# Side-chain swaps in a minibinder against a protein-tyrosine-phosphatase

The target is a protein-tyrosine-phosphatase from Gemmatimonadota.

Target sequence: MRLLFVCTGNTCRSPMAEVIARSVAAERGVVELQVSSAGTSAWDGASASDGALLVAMEHGLDLGTHRARPLSRDAVASADLILVMGPHHRERVLALGGEGRTSLLTDFAARSTEGRPVQDPFGGDLEIYRATYEELTQEIARVLDRLVSDGSGGAAGTSGPSSDTPPPRG

Starting minibinder: MRREALERLVELFKDEGLREGAKRFYERIKSEGSVSGNPKLRREIEEYYEALLEYIDELEAAAQ

Predicted starting complex, target first:
């Protein structure tokens, strides 16, 4: 599965989401997950923000090799699932052909339509960056739970998933 | 509090060497990190680095 995270600058929220998702997938033994990120108004080649670098490092994740990239039609076409931070990011992805594959991160994680955006830490202090990181960690854990549950339930058809499947398909 | 964050960072640097890890981390932010444009955040990162060095001094003194 190819998972794409989208925010505005691709320097704060979506780079953190990308490395968190890789880390959670590795911890859970989720193979075949390919994670990337892009920004609706990214400066191509920009480094992750200093707040994002600091907070990720506090959790053992290194954003130092991250280089921002603009959201493109090719990136949208290549993704199987696109998770965006806010409604305006969703609009930009849909304009590039992401219909049917795009959700707000928090809606996908909770199987809801509430439309709650992930807080933008840009311009804030370190506590805002930490709060955003924690929110991303919690939401992405739920995303991976859902992907495992949906994939297991869809593939098996007749066999039940393993124990503790809080977000089962059925 | 920043104290909990300092404890997590020290745990991450323990194999590399506390001062070596802290210096590499801070230098990367200064040289390669994108600036948020918020001078308050820049000051907080500077204060954070100084607090980290003070905490490392405390740990090394306690290990004497």
């Amino acid at each position: 599965m190819r998972l794409l995270f989208v925010c505005t600058g691709n320097t704060c929220r979506s780079p953190m989401a990308e490395v968190i998702a890789r880390s959670v997938a590795a911890e859970r033994g989720v193979v075949e997950l390919q994670v990337s990120s892009a920004g609706t108004s990214a400066w191509d080649g920009a480094s992750a923000s200093d707040g994002a670098l600091l907070v990720a490092m506090e959790h053992g994740l290194d954003l130092g090799t991250h280089r921002a990239r603009p959201l493109s039609r090719d990136a949208v076409a290549s993704a199987d699932l696109i998770l965006v931070m806010g409604p305006h990011h969703r609009e930009r992805v849909l304009a590039l052909g992401g219909e049917g594959r795009t959700s707000l991160l928090t809606d996908f994680a909770a199987r809801s339509t509430e439309g709650r955006p992930v807080q933008d830490p840009f311009g804030g202090d370190l506590e805002i960056y930490r709060a955003t990181y924690e929110e991303l960690t919690q939401e992405i854990a739920r995303v991976l739970d859902r992907l495992v549950s949906d994939g297991s339930g869809g593939a098996a058809g007749t066999s039940g998933p393993s124990s503790d499947t809080p977000p089962p398909r059925g | 509090m920043r104290r909990e964050a300092l404890e997590r960072l020290v745990e991450l640097f323990k194999d590399e060497g506390l001062r070596e890890g802290a210096k590499r981390f801070y230098e990367r932010i200064k040289s390669e990190g994108s600036v948020s444009g918020n001078p308050k955040l820049r000051r907080e990162i500077e204060e954070y680095y100084e607090a980290l060095l003070e905490y490392i001094d405390e740990l090394e003194a306690a290990a004497q």

All structures and binding outcomes described here are computed predictions, not measurements.

Step 1. The starting design, which serves as the current lead, receives methionine in place of its loop residue Asn38. The model cannot place this binder reliably on the target, so Asn38 has no known partner. The swap is predicted to destabilize the complex and is dropped. The variant is also poorly placed, and no contact explains the result.

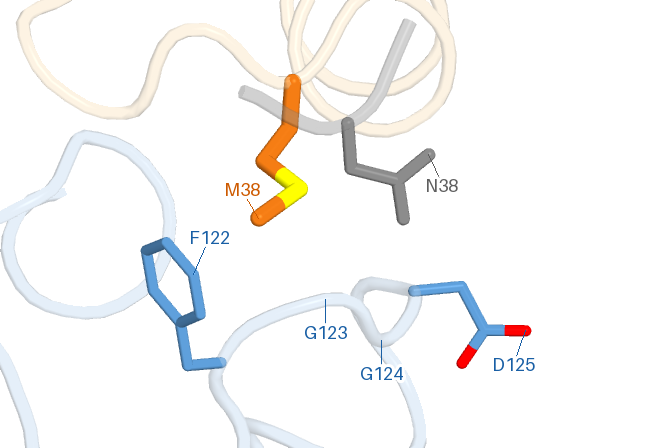
Methionine in place of Asn38 with target residues Phe122 to Asp125; in close-ups the old side chain is gray, the new one orange and the target's residues blue. Throughout, dashed lines are the polar contacts of just the one model drawn; a bond that most other predictions lack is treated as absent in the text.

Step 2. Phenylalanine goes in place of Leu41 and leucine in place of Arg42, neighbors in the binder's third helix with no established contacts. The variant is predicted to bind more weakly and is set aside. Its position remains uncertain, so the added bulk and the lost charge cannot be tied to any target surface.

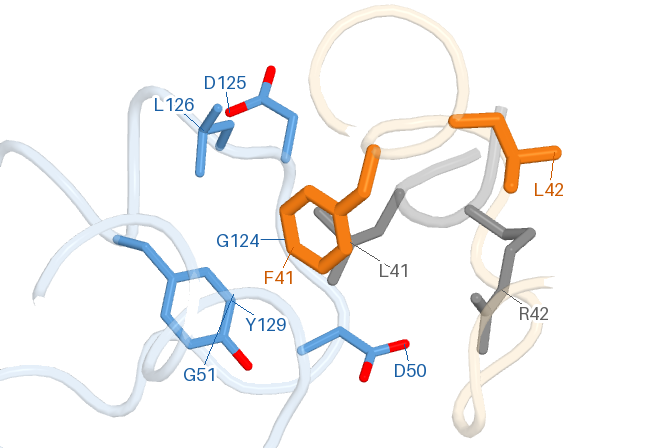
The swaps at Leu41 and Arg42, with target residues including Asp50, Asp125 and Leu126.

Step 3. The same helix takes glycine in place of Leu41 and proline in place of Tyr48, neither of which has a defined partner. Weaker binding is predicted, and the starting design stays. No dependable binding mode appears. Glycine makes a backbone more flexible and proline lacks the amide hydrogen that a helix uses, so either could unsettle the fold.

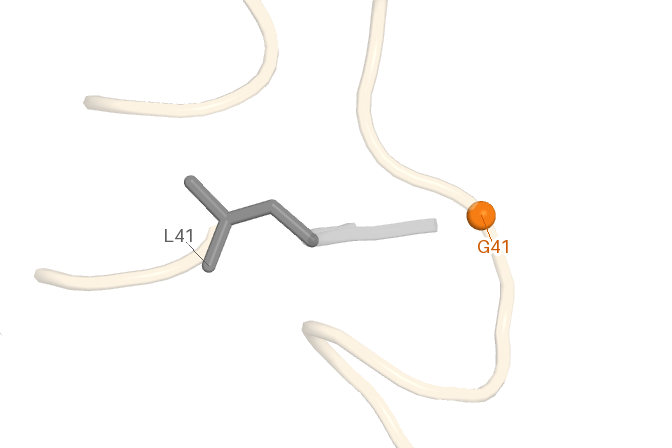
Glycine in place of Leu41, with the old binder overlaid on the new pose and no target residue near enough to draw.

Step 4. The binder has phenylalanine in place of Glu44, another third-helix residue without assigned contacts. This swap is predicted to destabilize the complex and is not kept. Exchanging a carboxylate for an aromatic ring leaves the docking unresolved, and the cause is unclear.

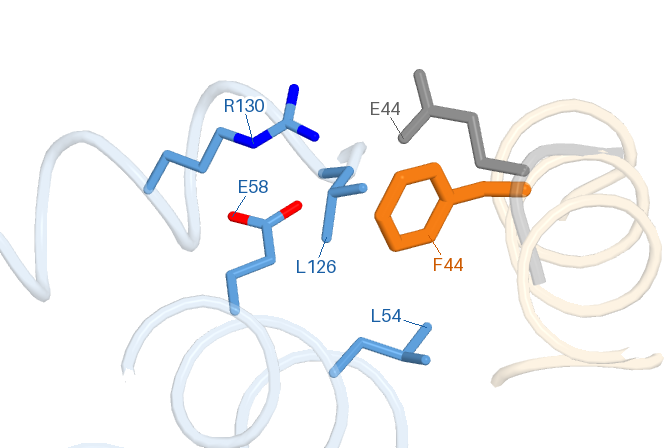
Phenylalanine in place of Glu44 with target Leu54, Glu58, Leu126 and Arg130, the old binder overlaid on the new pose.

Step 5. Arginine goes in place of Ala5 in the binder's first helix, and tyrosine in place of Ser36 in a loop. Neither original residue has a known contact. Predicted binding is essentially unchanged, and the current lead stands. Both side chains are larger, yet the binder still finds no definite site.

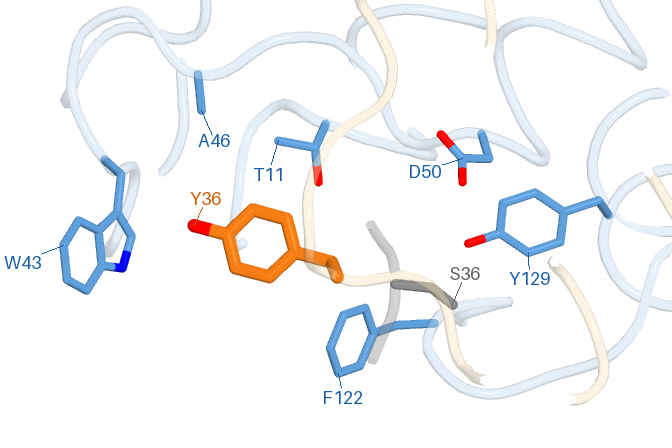
Tyrosine in place of Ser36, with target residues including Trp43, Asp50 and Phe122.

Step 6. Serine in place of Arg42 accompanies phenylalanine in place of Glu44, at binder positions that have no assigned partners. The pair is predicted to destabilize the complex and is discarded. Placement is still uncertain, though the result agrees with step 4, where Phe44 alone is unfavorable.

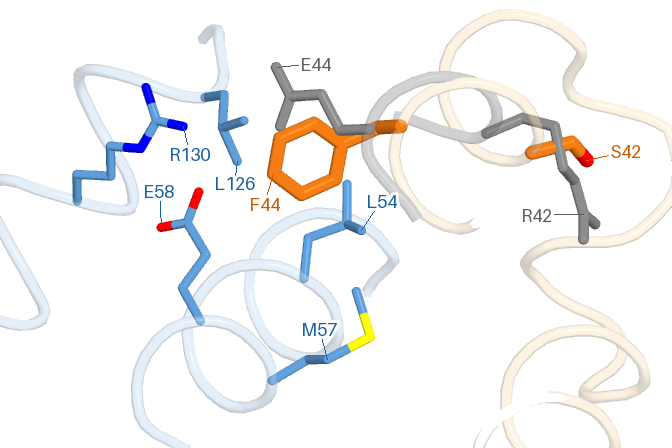
The swaps at Arg42 and Glu44 with target residues including Leu54, Met57 and Leu126, the old binder overlaid on the new pose.

Step 7. The first helix takes alanine in place of Leu12, whose contacts are undefined. The swap is predicted to leave the stability of the complex about the same and is not adopted. Ala12 grazes the target's Met57 and Gly60, but a methyl group probably buries too little surface to matter.

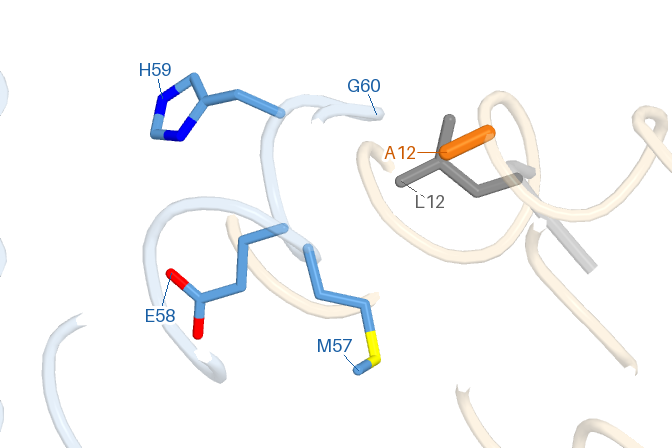
Alanine in place of Leu12, with target residues Met57 to Gly60.

Step 8. Leucine goes in place of both Phe13 in the first helix and Glu44 in the third. Neither has an established partner in the current lead. The variant is predicted to bind more weakly, so both swaps are dropped. It has no reliable position on the target from which to infer a reason.

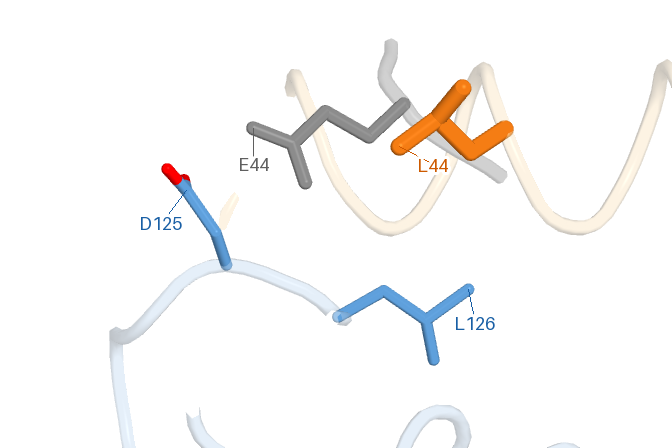
Leucine in place of Glu44, with target Asp125 and Leu126.

Step 9. The binder has isoleucine in place of Leu9, a first-helix residue with no assigned contact. This swap is predicted to stabilize the complex, and the variant becomes the current lead. The binder now has a definable position, with Ile9 resting against Met57 on a target helix. Leucine and isoleucine are isomers of similar hydrophobicity, so the gain probably comes from shape: branching nearer the backbone may fit better against the methionine or within the binder's own fold.

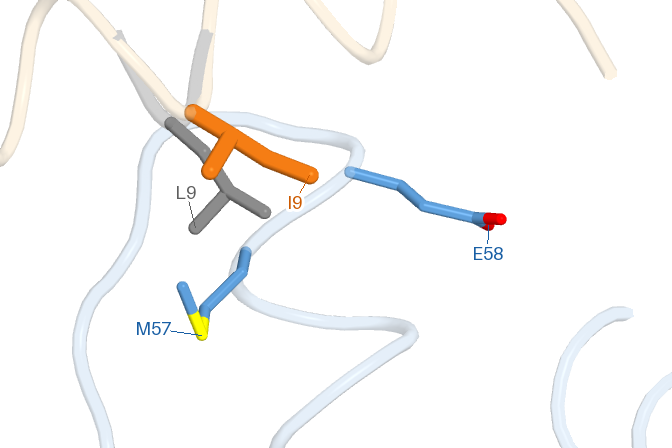
Isoleucine in place of Leu9 with target Met57 and Glu58, the old binder overlaid on the new pose.

Step 10. Aspartate goes in place of Arg2, near the binder's amino terminus, and phenylalanine in place of Leu18, in its second helix. Neither old residue touches the target consistently. Tighter binding is predicted, and both swaps carry forward. The new residues make no lasting target contact either, but the binder's Tyr48 now lies against the target's Leu126. The effect seems indirect, perhaps through internal packing or a favorable negative charge near the start of a helix, and neither swap can be credited alone.

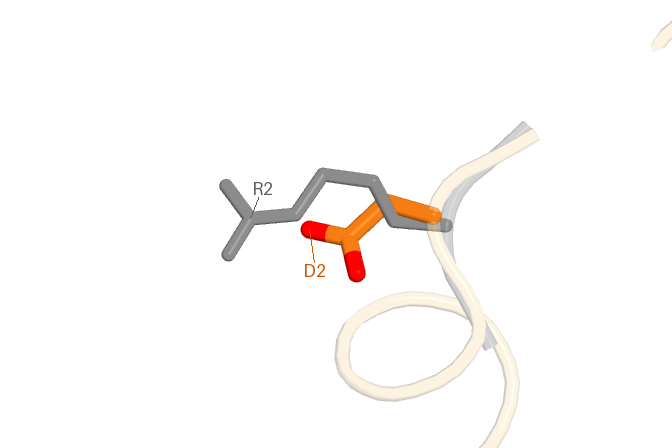
Aspartate in place of Arg2, with no target residue near enough to draw.

Step 11. The swaps are phenylalanine in place of Arg8 and aspartate in place of Glu32. Arg8, in the first helix, hydrogen-bonds to the backbone of the target's Glu58 and lies against Glu58 and His59. Glu32, in the second, hydrogen-bonds to the target's Ser47. The variant is predicted to bind far more weakly, and the current lead is retained. The binder no longer has a reliable position. Phenylalanine cannot replace arginine as a hydrogen-bond donor, and the shorter aspartate may not reach the serine, so either swap could be responsible.

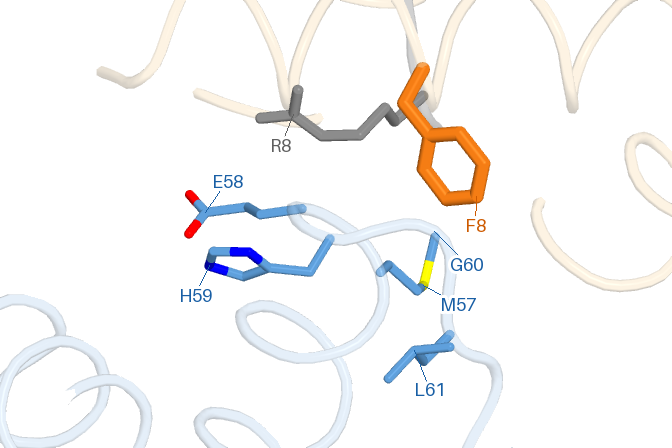
Phenylalanine in place of Arg8 with target residues Met57 to Leu61, the variant overlaid on the earlier design's pose.

Step 12. Valine goes in place of Ile9, which contacts the target's Met57, and methionine in place of Leu41, which contacts the target's Asp125 and Leu126. The pair is predicted to destabilize the complex and is not kept. Val9 still meets Met57, while Met41 keeps leucine's partners and adds the target's Gly51 and Tyr129. Elsewhere the binder's Arg28 reaches target Gly64, but its Phe13 leaves Met57 and its Tyr48 leaves Leu126. Wider contact at one position apparently does not make up for looser hydrophobic packing at others.

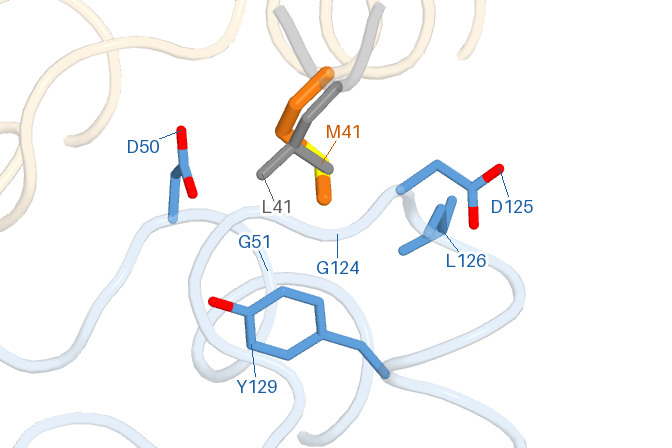
Methionine in place of Leu41, with target residues including Gly51, Asp125, Leu126 and Tyr129.

Step 13. The binder takes lysine in place of Val10, in the first helix, and phenylalanine in place of Tyr26, in the second. Neither old residue is in regular contact with the target. The variant is predicted to bind much more tightly and becomes the current lead. Lys10 makes no lasting contact, but Phe26 settles on the target's Met57. The binder's Phe18 now meets target Met57 and Asp62, and its Phe25 meets Asp50. Meanwhile its Phe13 leaves Met57, its Leu41 leaves the target's Asp125, and its Glu44 no longer sits close to that aspartate's like charge. Aromatic rings pair well with methionine sulfur, and losing the tyrosine hydroxyl may make burial easier. Better enclosure of Met57 and less repulsion plausibly explain the gain, although the two swaps are not tested separately.

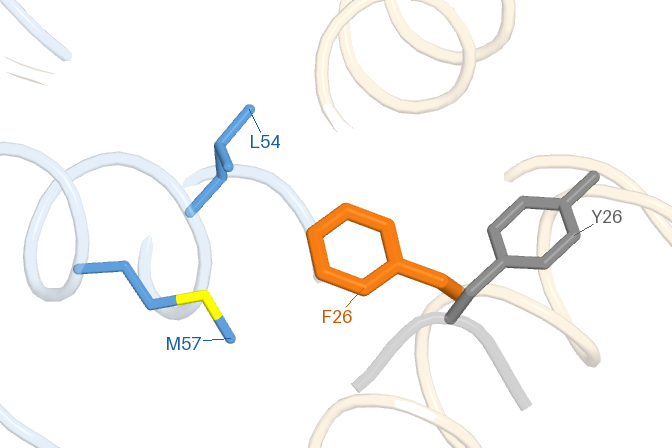
Phenylalanine in place of Tyr26, with target Leu54 and Met57.

Step 14. Lysine goes in place of Ile9, and phenylalanine in place of Glu44. Ile9 lies against the target's Met57 and Glu58, while Glu44 contacts the target's Leu126 and hydrogen-bonds to its backbone. Together the swaps are predicted to destabilize the complex severely, and both are dropped. The binder shifts, leaving Lys9 near the like-charged Arg130 of the target and Phe44 only brushing target Leu54 and Met57. The binder's Ala5 and Arg8 lose their hold on Glu58, and new contacts from its Phe18, Phe25 and Arg28 evidently do not compensate. Charging a hydrophobic position and removing a backbone hydrogen bond are both plausible causes.

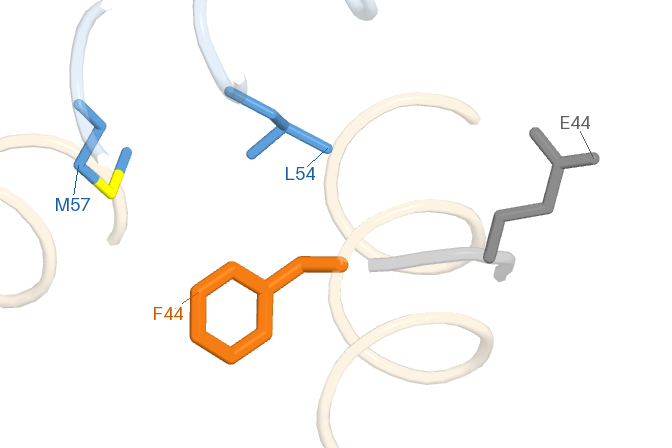
Phenylalanine in place of Glu44 with target Leu54 and Met57, the old binder overlaid on the new pose.

Step 15. Serine goes in place of both Leu12 and Val35. Leu12 covers the target's Met57 and Gly60, and the loop residue Val35 hydrogen-bonds through its backbone to the target's Asp50. Much weaker binding is predicted, so the current lead stands. Ser35 keeps the backbone bond, and both it and the binder's Ser34 add hydrogen bonds to Asp50. The binder's Phe18 and Ala22 also gain contacts, with target Leu61 and Met57 respectively. However, Ser12 only skims Gly60, and the binder's Arg8 no longer lies against Glu58 and His59. The added bonds probably cannot repay the lost nonpolar packing. Alanine at position 12 is neutral in step 7, but that starting design has no settled interface to lose.

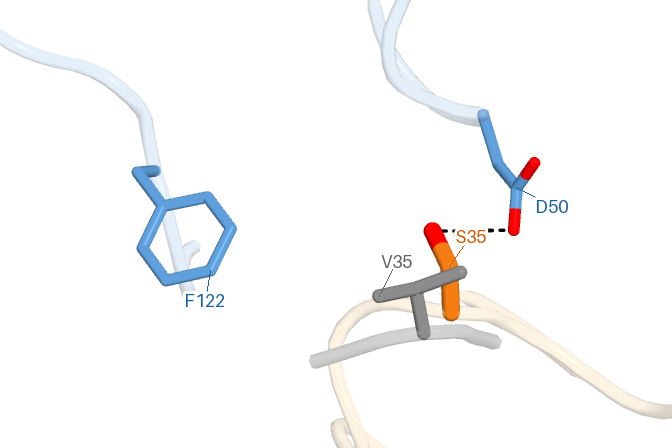
Serine in place of Val35, with target Asp50 and Phe122.

Step 16. Aspartate goes in place of Ile29, a second-helix residue lying against the target's Asp50. Arginine goes in place of Lys40, a third-helix residue that forms a salt bridge with the target's Asp125. The pair is predicted to destabilize the complex greatly and is discarded. Arg40 preserves the salt bridge, whereas Asp29 makes no lasting contact. The binder also loses the hydrogen bonds from Val35 to target Asp50 and from Glu44 to target Leu126, along with the contact between its Ser36 and target Phe122. Repulsion between Asp29 and Asp50 is the likelier cause, though no variant isolates it.

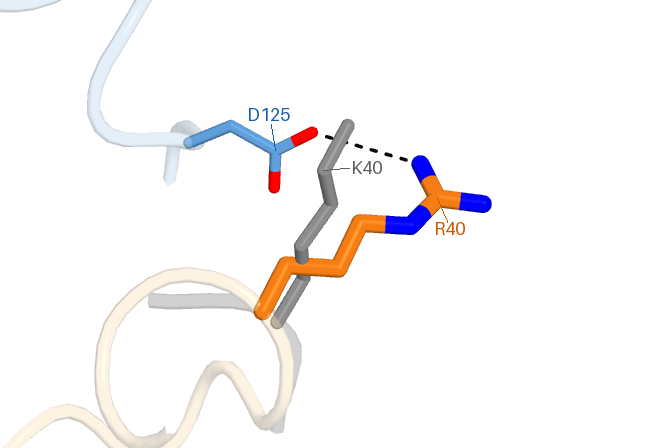
Arginine in place of Lys40, with target Asp125.

The best design overall comes from step 13. It carries Asp2, Ile9, Lys10, Phe18 and Phe26, has a confidently modelled interface, and is predicted to bind far more tightly than the starting design.

Final minibinder: MDREALERIKELFKDEGFREGAKRFFERIKSEGSVSGNPKLRREIEEYYEALLEYIDELEAAAQ

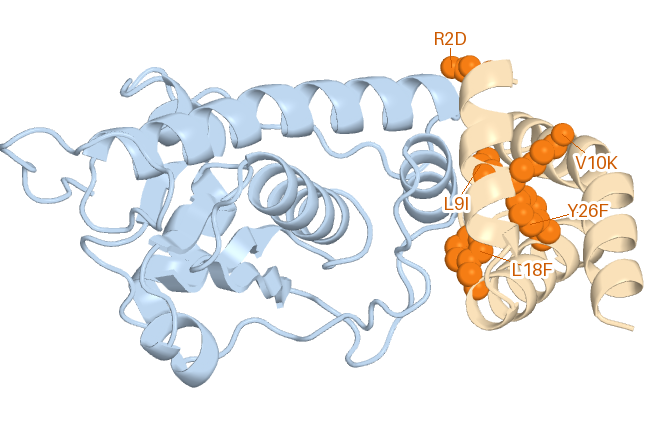
The whole final complex, with the target pale blue, the binder pale orange and the side chains that differ from the start as orange spheres.

The predictions favor a binder that surrounds the target's Met57 with nonpolar side chains: isoleucine at binder position 9, leucine at 12 and phenylalanine at 18, 25 and 26. The binder's third helix extends this packing, with Leu41 on target Gly51 and Leu126, and Ile45 and Tyr48 on target Leu54.

Around this patch, the modelled interface pairs the target's acidic residues with hydrogen-bond donors and positive charges. Target Glu58 accepts hydrogen bonds from the binder's Arg8 and Tyr48. Target Asp50 forms a salt bridge with Arg28, bonds to the backbone of Val35 and lies against Ile29. On the target's loop, the binder's Asn38 bonds to Asp125 and the backbone of Gly123 and Gly124, and Lys40 pairs with Asp125. Glu44 bonds to the backbone of the adjacent target Leu126.

The predictions disfavor methionine at binder position 38 and nonpolar replacements for Glu44. Mostly from paired swaps, and so less certainly, they also argue against charged or small polar residues facing Met57, an acid beside Asp50, loss of the donor at position 8, replacement of Leu41, and glycine or proline in the third helix.